# Swapping side chains on a nanobody against integration host factor

The target was an actinobacterial-type integration host factor from an unclassified Rhodococcus.

Target sequence (possibly one domain of the protein): MADVPALTSEERAEAWAKAAAIRKARRDILLAVQTGQLTVSDVLEHAETNAIVSKTWVSALMKALPGADAVWASQILKELSIADNQRIGGLSAKQRQDLLGITTRRWDRGG

Starting nanobody, numbered sequentially along the chain: QVQLVESGGGSVQAGGSLRLSCAASGYTDFIAIVGWFRQAPGKEREGVAALRVLSNRTYYADSVKGRFTVSLDNAKNTVYLQMNSLKPEDTALYYCAASDSYQVDFSGPGDYDYWGQGTQVTVSA

Backbone model:
């Protein structure tokens, strides 16, 4: 397989820093969901306008919810026909609405 | 990097209105909170209003509640501060600031990473 042109050491450092910033931002959004500073609705409303949100896995969002366990998250995704590797930006309008309906009932009562 | 540019400042008579704009550019997807701060001569910088980007939830200092409104236009990456019923004590240099963390005191200037240069608001009696 032919190699791509090598990056300079400065270009590699810049790419690494950008990737690290993206990972931190995604972690901070998911932490904000876990701590109640963001709701599922807040995140899903930005599925098309924020690239970090758009490229986040739906499974990661579900697992960030307070008190959610992995079995429940997997079961809900299967019931809604949402693939394990589905990104938030790829959700259909119906999938998004169904997901909101389920998550709002569970967490809305705690508000 | 995020860059913030304020505009909309000027002089107005008491009771008047001004609308400030804060245009953001660069890596704006990282921005969690945008805040407005002000500083009058000889005084400490104080928080005026803030907006949490993904939720559109807003926060206001008691001195401006009911008179100022912060809002966001995602399409333009711009946050606005609508200032109504202006008073001479609102005279200050107004700053836009942004943080990439949701775990901040929205009124604390030390928690904001990016700052604009400021726009002057002068309210005459």
């Amino acid at each position: 397989m032919a190699d791509v042109p090598a990056l300079t050491s400065e270009e590699r450092a810049e790419a690494w820093a950008k990737a690290a910033a993206i990972r931190k931002a995604r972690r901070d959004i998911l932490l904000a969901v876990q701590t109640g500073q963001l709701t599922v609705s807040d995140v899903l409303e930005h599925a098309e306008t924020n690239a970090i949100v758009s490229k986040t896995w739906v499974s990661a969002l579900m697992k960030a919810l307070p008190g959610a366990d992995a079995v429940w998250a997997s079961q809900i995704l299967k019931e809604l026909s949402i693939a394990d590797n589905q990104r938030i930006g790829g959700l259909s309008a119906k999938q998004r609405q169904d997901l909101l309906g389920i998550t709002t009932r569970r967490w809305d009562r705690g508000g | 990097q995020v860059q913030l540019v304020e505009s909309g400042g000027g002089s107005v008579q008491a009771g008047g209105s001004l609308r400030l704009s804060c245009a953001a550019s660069g890596y704006t997807d990282f921005i969690a909170i945008v805040g407005w701060f002000r500083q009058a001569p000889g005084k400490e910088r104080e928080g005026v209003a803030a907006l949490r980007v993904l939720s559109n939830r807003t926060y206001y200092a008691d001195s401006v509640k009911g008179r100022f409104t912060v809002s966001l236009d995602n399409a333009k990456n711009t946050v606005y501060l609508q200032m109504n019923s202006l008073k001479p004590e609102d005279t200050a240099l107004y700053y836009c600031a942004a943080s990439d963390s949701y775990q901040v005191d929205f009124s604390g200037p030390g928690d904001y990473d990016y700052w604009g240069q400021g726009t002057q608001v002068t309210v005459s009696a």

All structures and binding outcomes here were computed, and none was checked by experiment.

## 1. R52->V

R52->V, applied to the starting nanobody, yielded a tighter predicted binder and became the best design so far. The model had been unable to place the starting design reliably, whereas the mutant docked with V52, in CDR2, just grazing target L38. So light a contact suggests that removing a long, charged arginine mattered more than anything valine added.

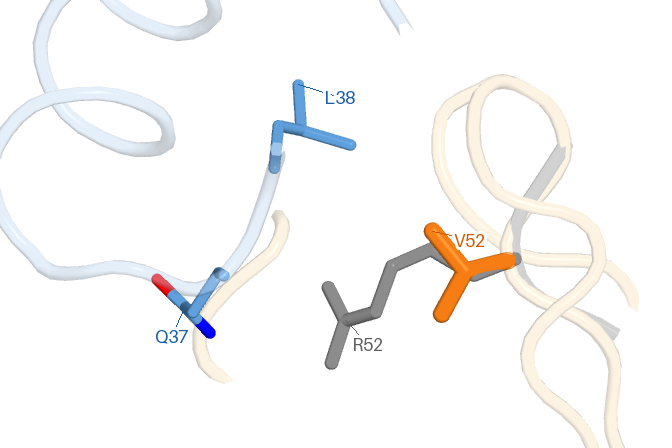
R52->V near target Q37 and L38, with the old side chain gray, the new one orange and target residues blue. Throughout, dashed lines are the polar contacts of just the one model drawn; the text goes by what most predictions agree on, which may be fewer bonds.

## 2. D29->S and Y102->I

When D29->S and Y102->I were applied together, predicted binding fell sharply. In CDR1, D29 had rested against target N50 and I52, hydrogen-bonding to N50 through its own backbone and also to the backbone of target A51. In CDR3, Y102 had lain against target D28, I29, A32 and L38, with a backbone hydrogen bond to Q37. The mutant had no dependable docking, and either swap could have been responsible.

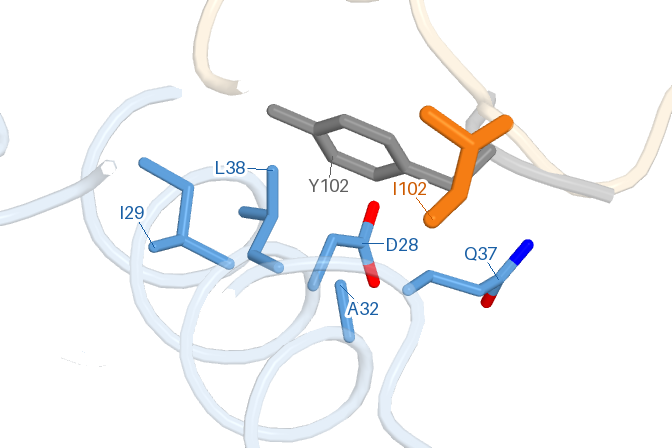
Y102->I laid onto the earlier design's pose, with target D28, I29, A32, Q37 and L38.

## 3. D29->N and R57->S

The mutant carrying D29->N and R57->S was a weaker predicted binder than the best design so far, and its position on the target was uncertain. R57, in CDR2, had only brushed target G36 and Q37. Asparagine keeps roughly the shape of aspartate without the charge, so the charge on binder D29 may have mattered, though the accompanying swap left that open.

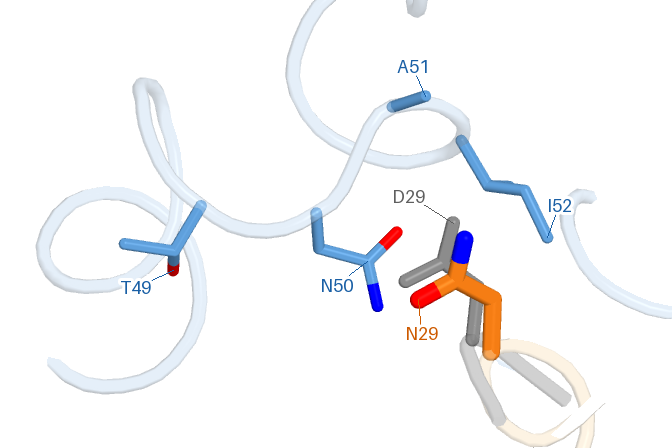
D29->N beside target T49, N50, A51 and I52.

## 4. S55->F

According to the model, S55->F likely diminished binding by a large margin. The small CDR2 serine had sat against target D42, and with phenylalanine no reliable pose emerged. A bulky, nonpolar ring was probably a poor neighbour for that carboxylate.

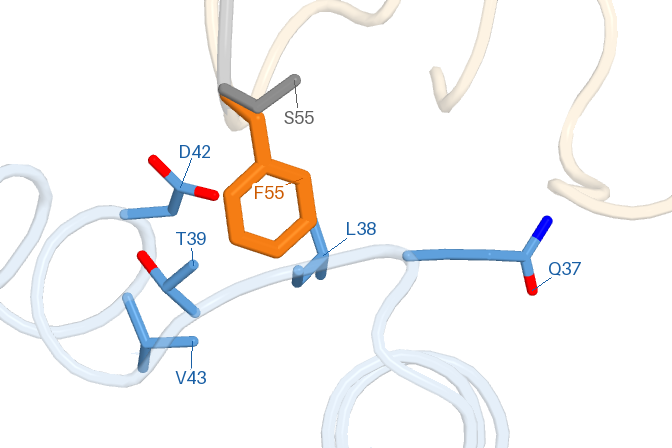
S55->F laid onto the earlier design's pose, with target Q37, L38, T39, D42 and V43.

## 5. F30->Y and Y102->D

F30->Y and Y102->D together yielded a much looser predicted binder that the model could not place. F30, in CDR1, had covered a nonpolar patch formed by target A21, I22, A25 and I52. One swap added a hydroxyl there, while the other replaced the CDR3 ring with a charge. Both made a largely hydrophobic contact more polar, but this mutant could not separate their effects.

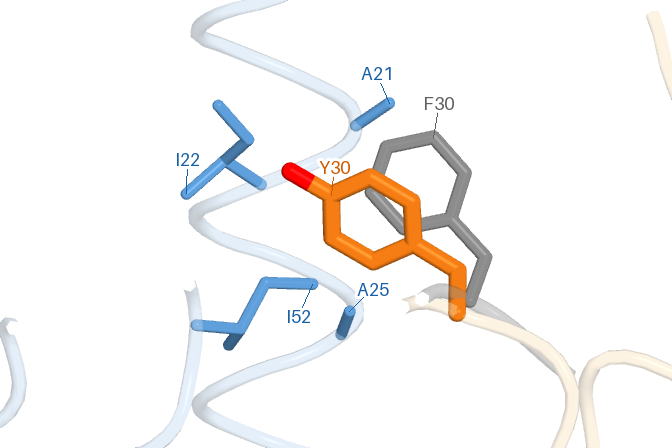
F30->Y laid onto the earlier design's pose, with target A21, I22, A25 and I52.

## 6. Y112->F

With Y112->F, predicted binding stayed about flat, and the swap was not kept. Neither residue at this CDR3 position made a lasting contact with the target, which fitted the hydroxyl being dispensable.

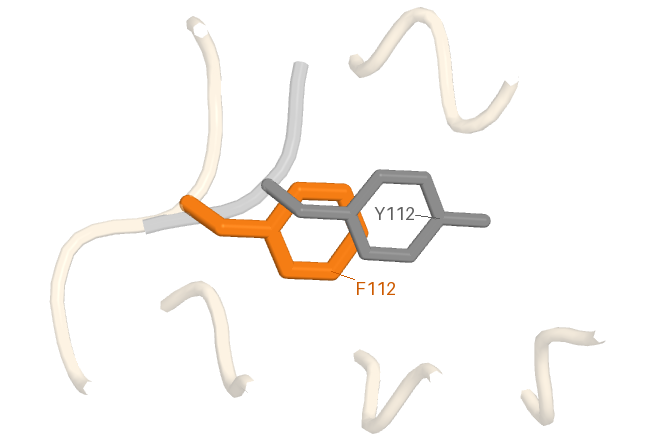
Y112->F, with no target residue close enough to be drawn.

## 7. D100->L

As a variant of the best design so far, D100->L was a stronger predicted binder and was carried forward with R52->V. The CDR3 aspartate had been in marginal contact with target K24 and D28, and leucine only skimmed D28. Removing a negative charge near target D28 may have eased repulsion, although such faint contacts did not establish the cause.

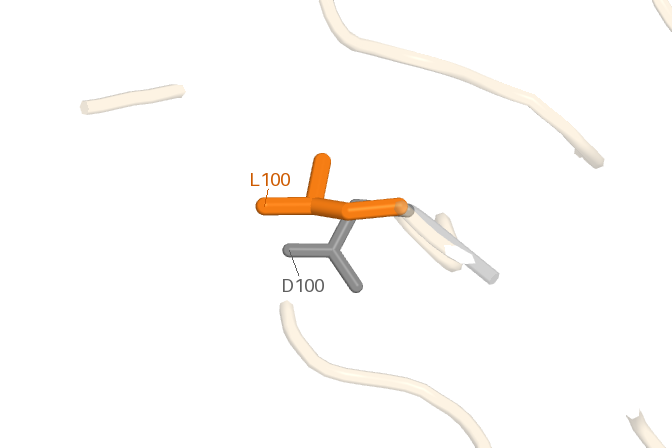
D100->L, with no target residue close enough to be drawn.

## 8. Y27->W and D29->R

The model indicated that Y27->W with D29->R likely weakened binding greatly. In CDR1, Y27 had leaned on target K18, while the larger tryptophan also reached A17 and A21 and hydrogen-bonded to E14. Arginine at binder position 29, however, lost the aspartate's hydrogen bonds and only grazed target K18 and N50.

Elsewhere, binder R57 gained a salt bridge to target D42 and binder S101 a hydrogen bond to target D28, but binder Y102 lost its contact with D28 and its bond to Q37. The new contacts apparently did not make up for those given up.

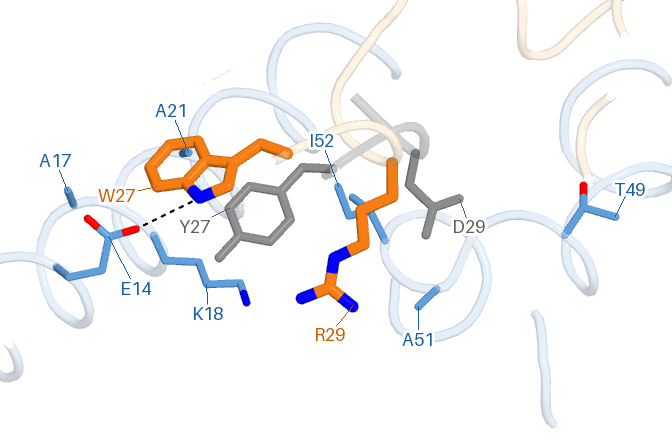
D29->R and Y27->W with target E14, A17, K18, A21, T49, A51 and I52.

## 9. Y102->L

Y102->L on its own yielded a looser predicted binder. Leucine still lay against target D28 and made a backbone hydrogen bond to it, but the tyrosine's contacts with target I29, A32, L38 and Q37 were gone. Binder D29 did pick up some packing with target A51. Hydrophobicity alone seemed insufficient at position 102, where the broad ring had spanned a target helix and the adjoining loop.

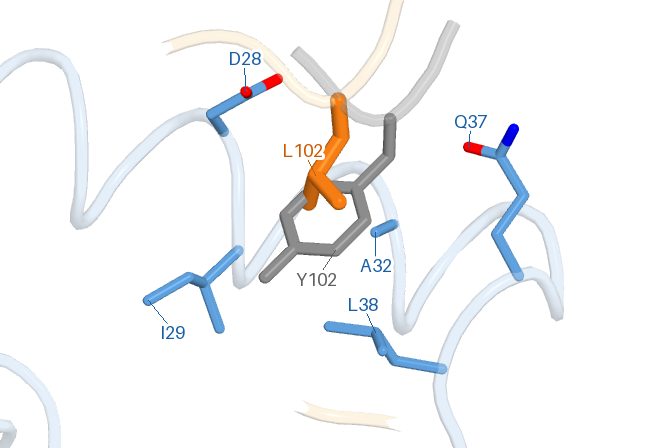
Y102->L with target D28, I29, A32, Q37 and L38.

## 10. L54->Y

When L54->Y was applied, predicted binding dropped steeply and the docking became unreliable. This CDR2 leucine had nestled among target I29, L38 and H46. A longer, rigid ring with a polar tip probably did not fit that largely nonpolar space.

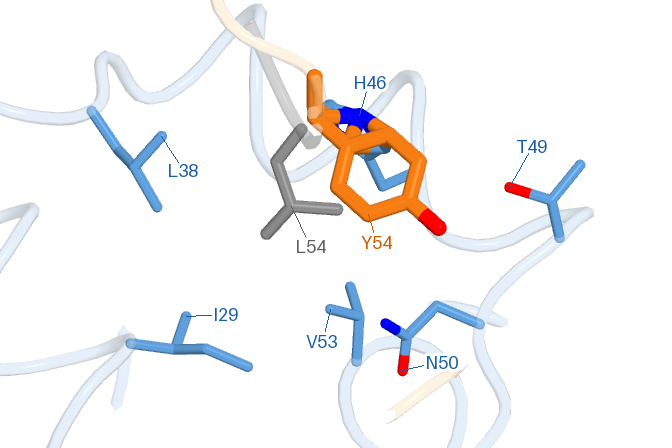
L54->Y with target I29, L38, H46, T49, N50 and V53.

## 11. Y27->L and D29->L

The mutant with Y27->L and D29->L was a far weaker predicted binder, with no settled pose. It gave up both the ring that had rested on target K18 and the carboxylate beside target A51. A leucine side chain cannot hydrogen-bond, which made binder position 29 a plausible culprit, but neither swap was isolated.

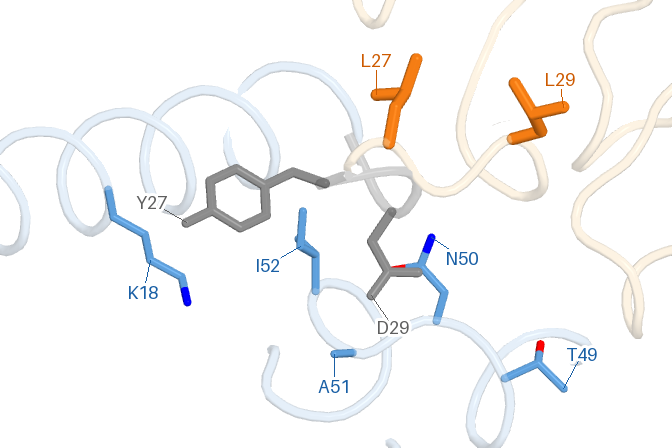
D29->L and Y27->L laid onto the earlier design's pose, with target K18, T49, N50, A51 and I52.

## 12. S55->K

By the model's account, S55->K likely reduced binding severely. Lysine might have been expected to pair with target D42, the serine's neighbour, yet no trustworthy complex resulted. Since phenylalanine had also fared badly, limited room seemed a better explanation than charge.

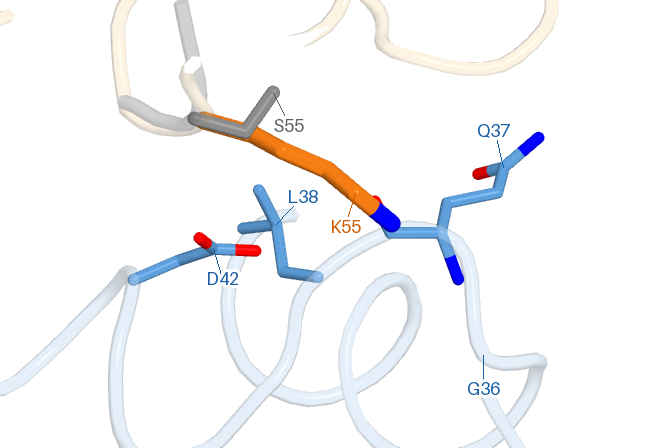
S55->K with target G36, Q37, L38 and D42.

## 13. Y102->D

Y102->D, applied alone, yielded a much looser predicted binder that could not be docked with confidence. Aspartate presumably could not cover target I29, A32 and L38 as the ring had, and it risked repelling target D28. This swap was therefore enough to account for the loss in mutant 5, leaving the effect of F30->Y unknown.

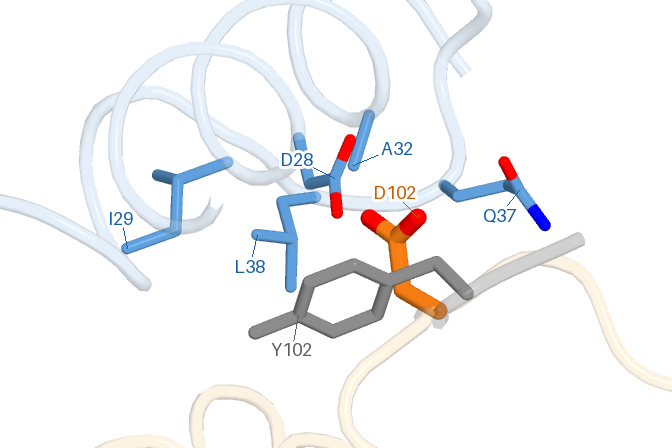
Y102->D laid onto the earlier design's pose, with target D28, I29, A32, Q37 and L38.

## 14. D29->K

With D29->K, predicted binding went far down and the pose became uncertain. This single swap showed that position 29 mattered in its own right. Aspartate can accept a hydrogen bond from an exposed backbone NH, as it seemed to do at target A51 near the start of a helix. Lysine cannot, nor could the arginine or leucine tried earlier.

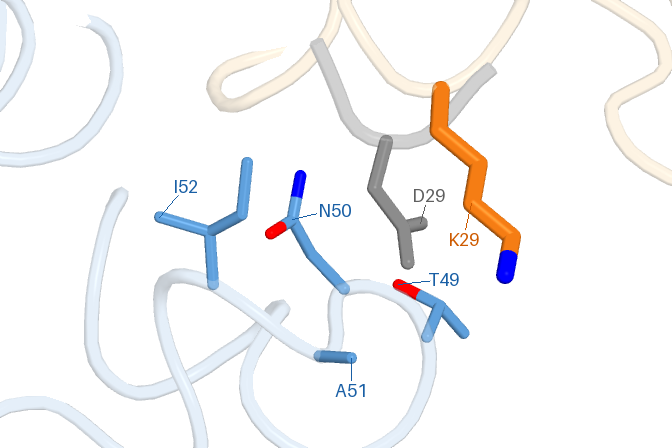
D29->K beside target T49, N50, A51 and I52.

## 15. L54->I

As a variant of the best design so far, L54->I was a much weaker predicted binder and lacked a convincing pose. Isoleucine matches leucine in size and hydrophobicity but branches closer to the backbone. Together with the tyrosine result, this suggested that the space among target I29, L38 and H46 was selective for shape.

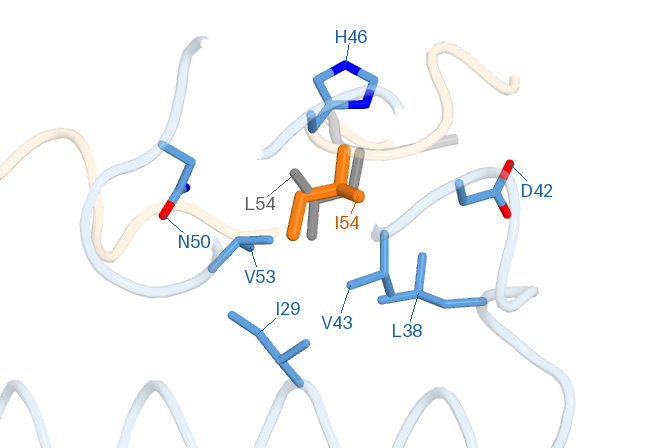
L54->I with target I29, L38, D42, V43, H46, N50 and V53.

## 16. F30->I and D105->P

The model suggested that F30->I with D105->P likely enhanced binding, and this mutant became the best design so far. F30 had by then been touching target A21, I22 and I52, whereas isoleucine sat against A25. Position 105, in CDR3, had no persistent target contact before or after, and binder Q103 lost a hydrogen bond to target Q37. The contacts did not explain the gain. Proline may have stiffened the loop, but neither swap could be credited separately.

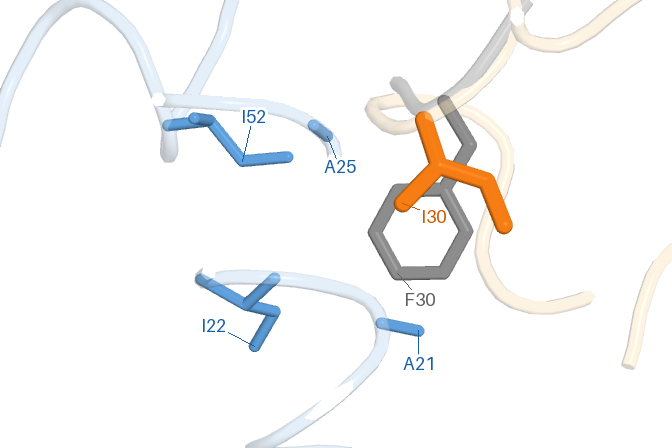
F30->I with target A21, I22, A25 and I52.

## 17. D29->G and Y102->L

D29->G and Y102->L together yielded a far looser predicted binder with no reliable placement. Glycine removed the side chain that had lain against target N50, A51 and I52, while leucine replaced the ring spanning target D28, I29, A32 and L38. Y102->L had already cost something in an earlier design, and losing the aspartate probably compounded that.

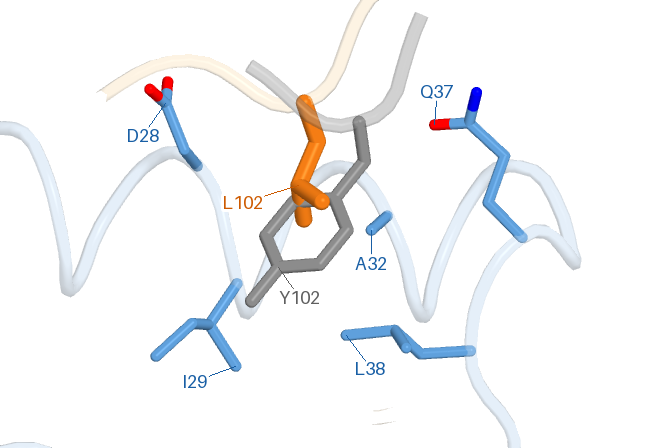
Y102->L with target D28, I29, A32, Q37 and L38.

## What the target wanted from a binder

The best design overall was mutant 16, carrying R52->V, D100->L, F30->I and D105->P. Its predicted binding was far better than that of the start, though the modelled interface was only moderately confident.

Final sequence: QVQLVESGGGSVQAGGSLRLSCAASGYTDIIAIVGWFRQAPGKEREGVAALVVLSNRTYYADSVKGRFTVSLDNAKNTVYLQMNSLKPEDTALYYCAASLSYQVPFSGPGDYDYWGQGTQVTVSA

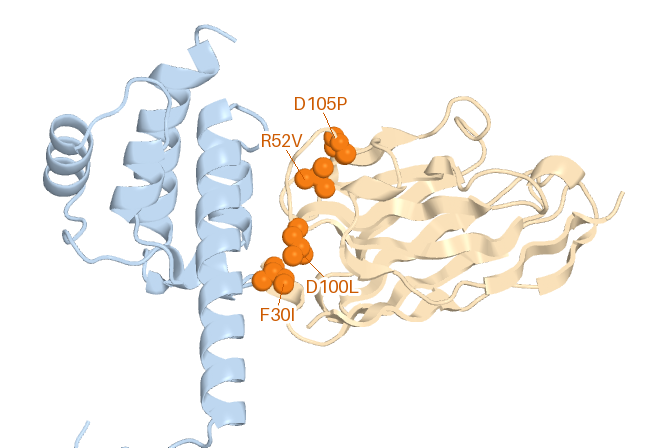
The final complex, with the target pale blue, the binder pale orange and side chains that differ from the start as orange spheres.

The predictions favored keeping three binder residues above all: D29, a short hydrogen-bond acceptor beside target N50, A51 and I52; L54, fitted among target I29, L38, H46 and V53 with a backbone hydrogen bond to H46; and Y102, a broad ring across target D28, I29, A32 and L38 with a backbone hydrogen bond to Q37. They also favored a small residue at binder position 55, next to target D42. Binder Y27 on target K18 and a nonpolar I30 on target A25 completed the interface, though neither position was tested alone.

The predicted gains that could be traced to single swaps came from replacing charged residues at the margins, binder positions 52 and 100, with aliphatic ones. The predictions argued against a positive charge at binder position 29, bulk at 55, a smaller or acidic residue at 102, and even a conservative change of shape at 54.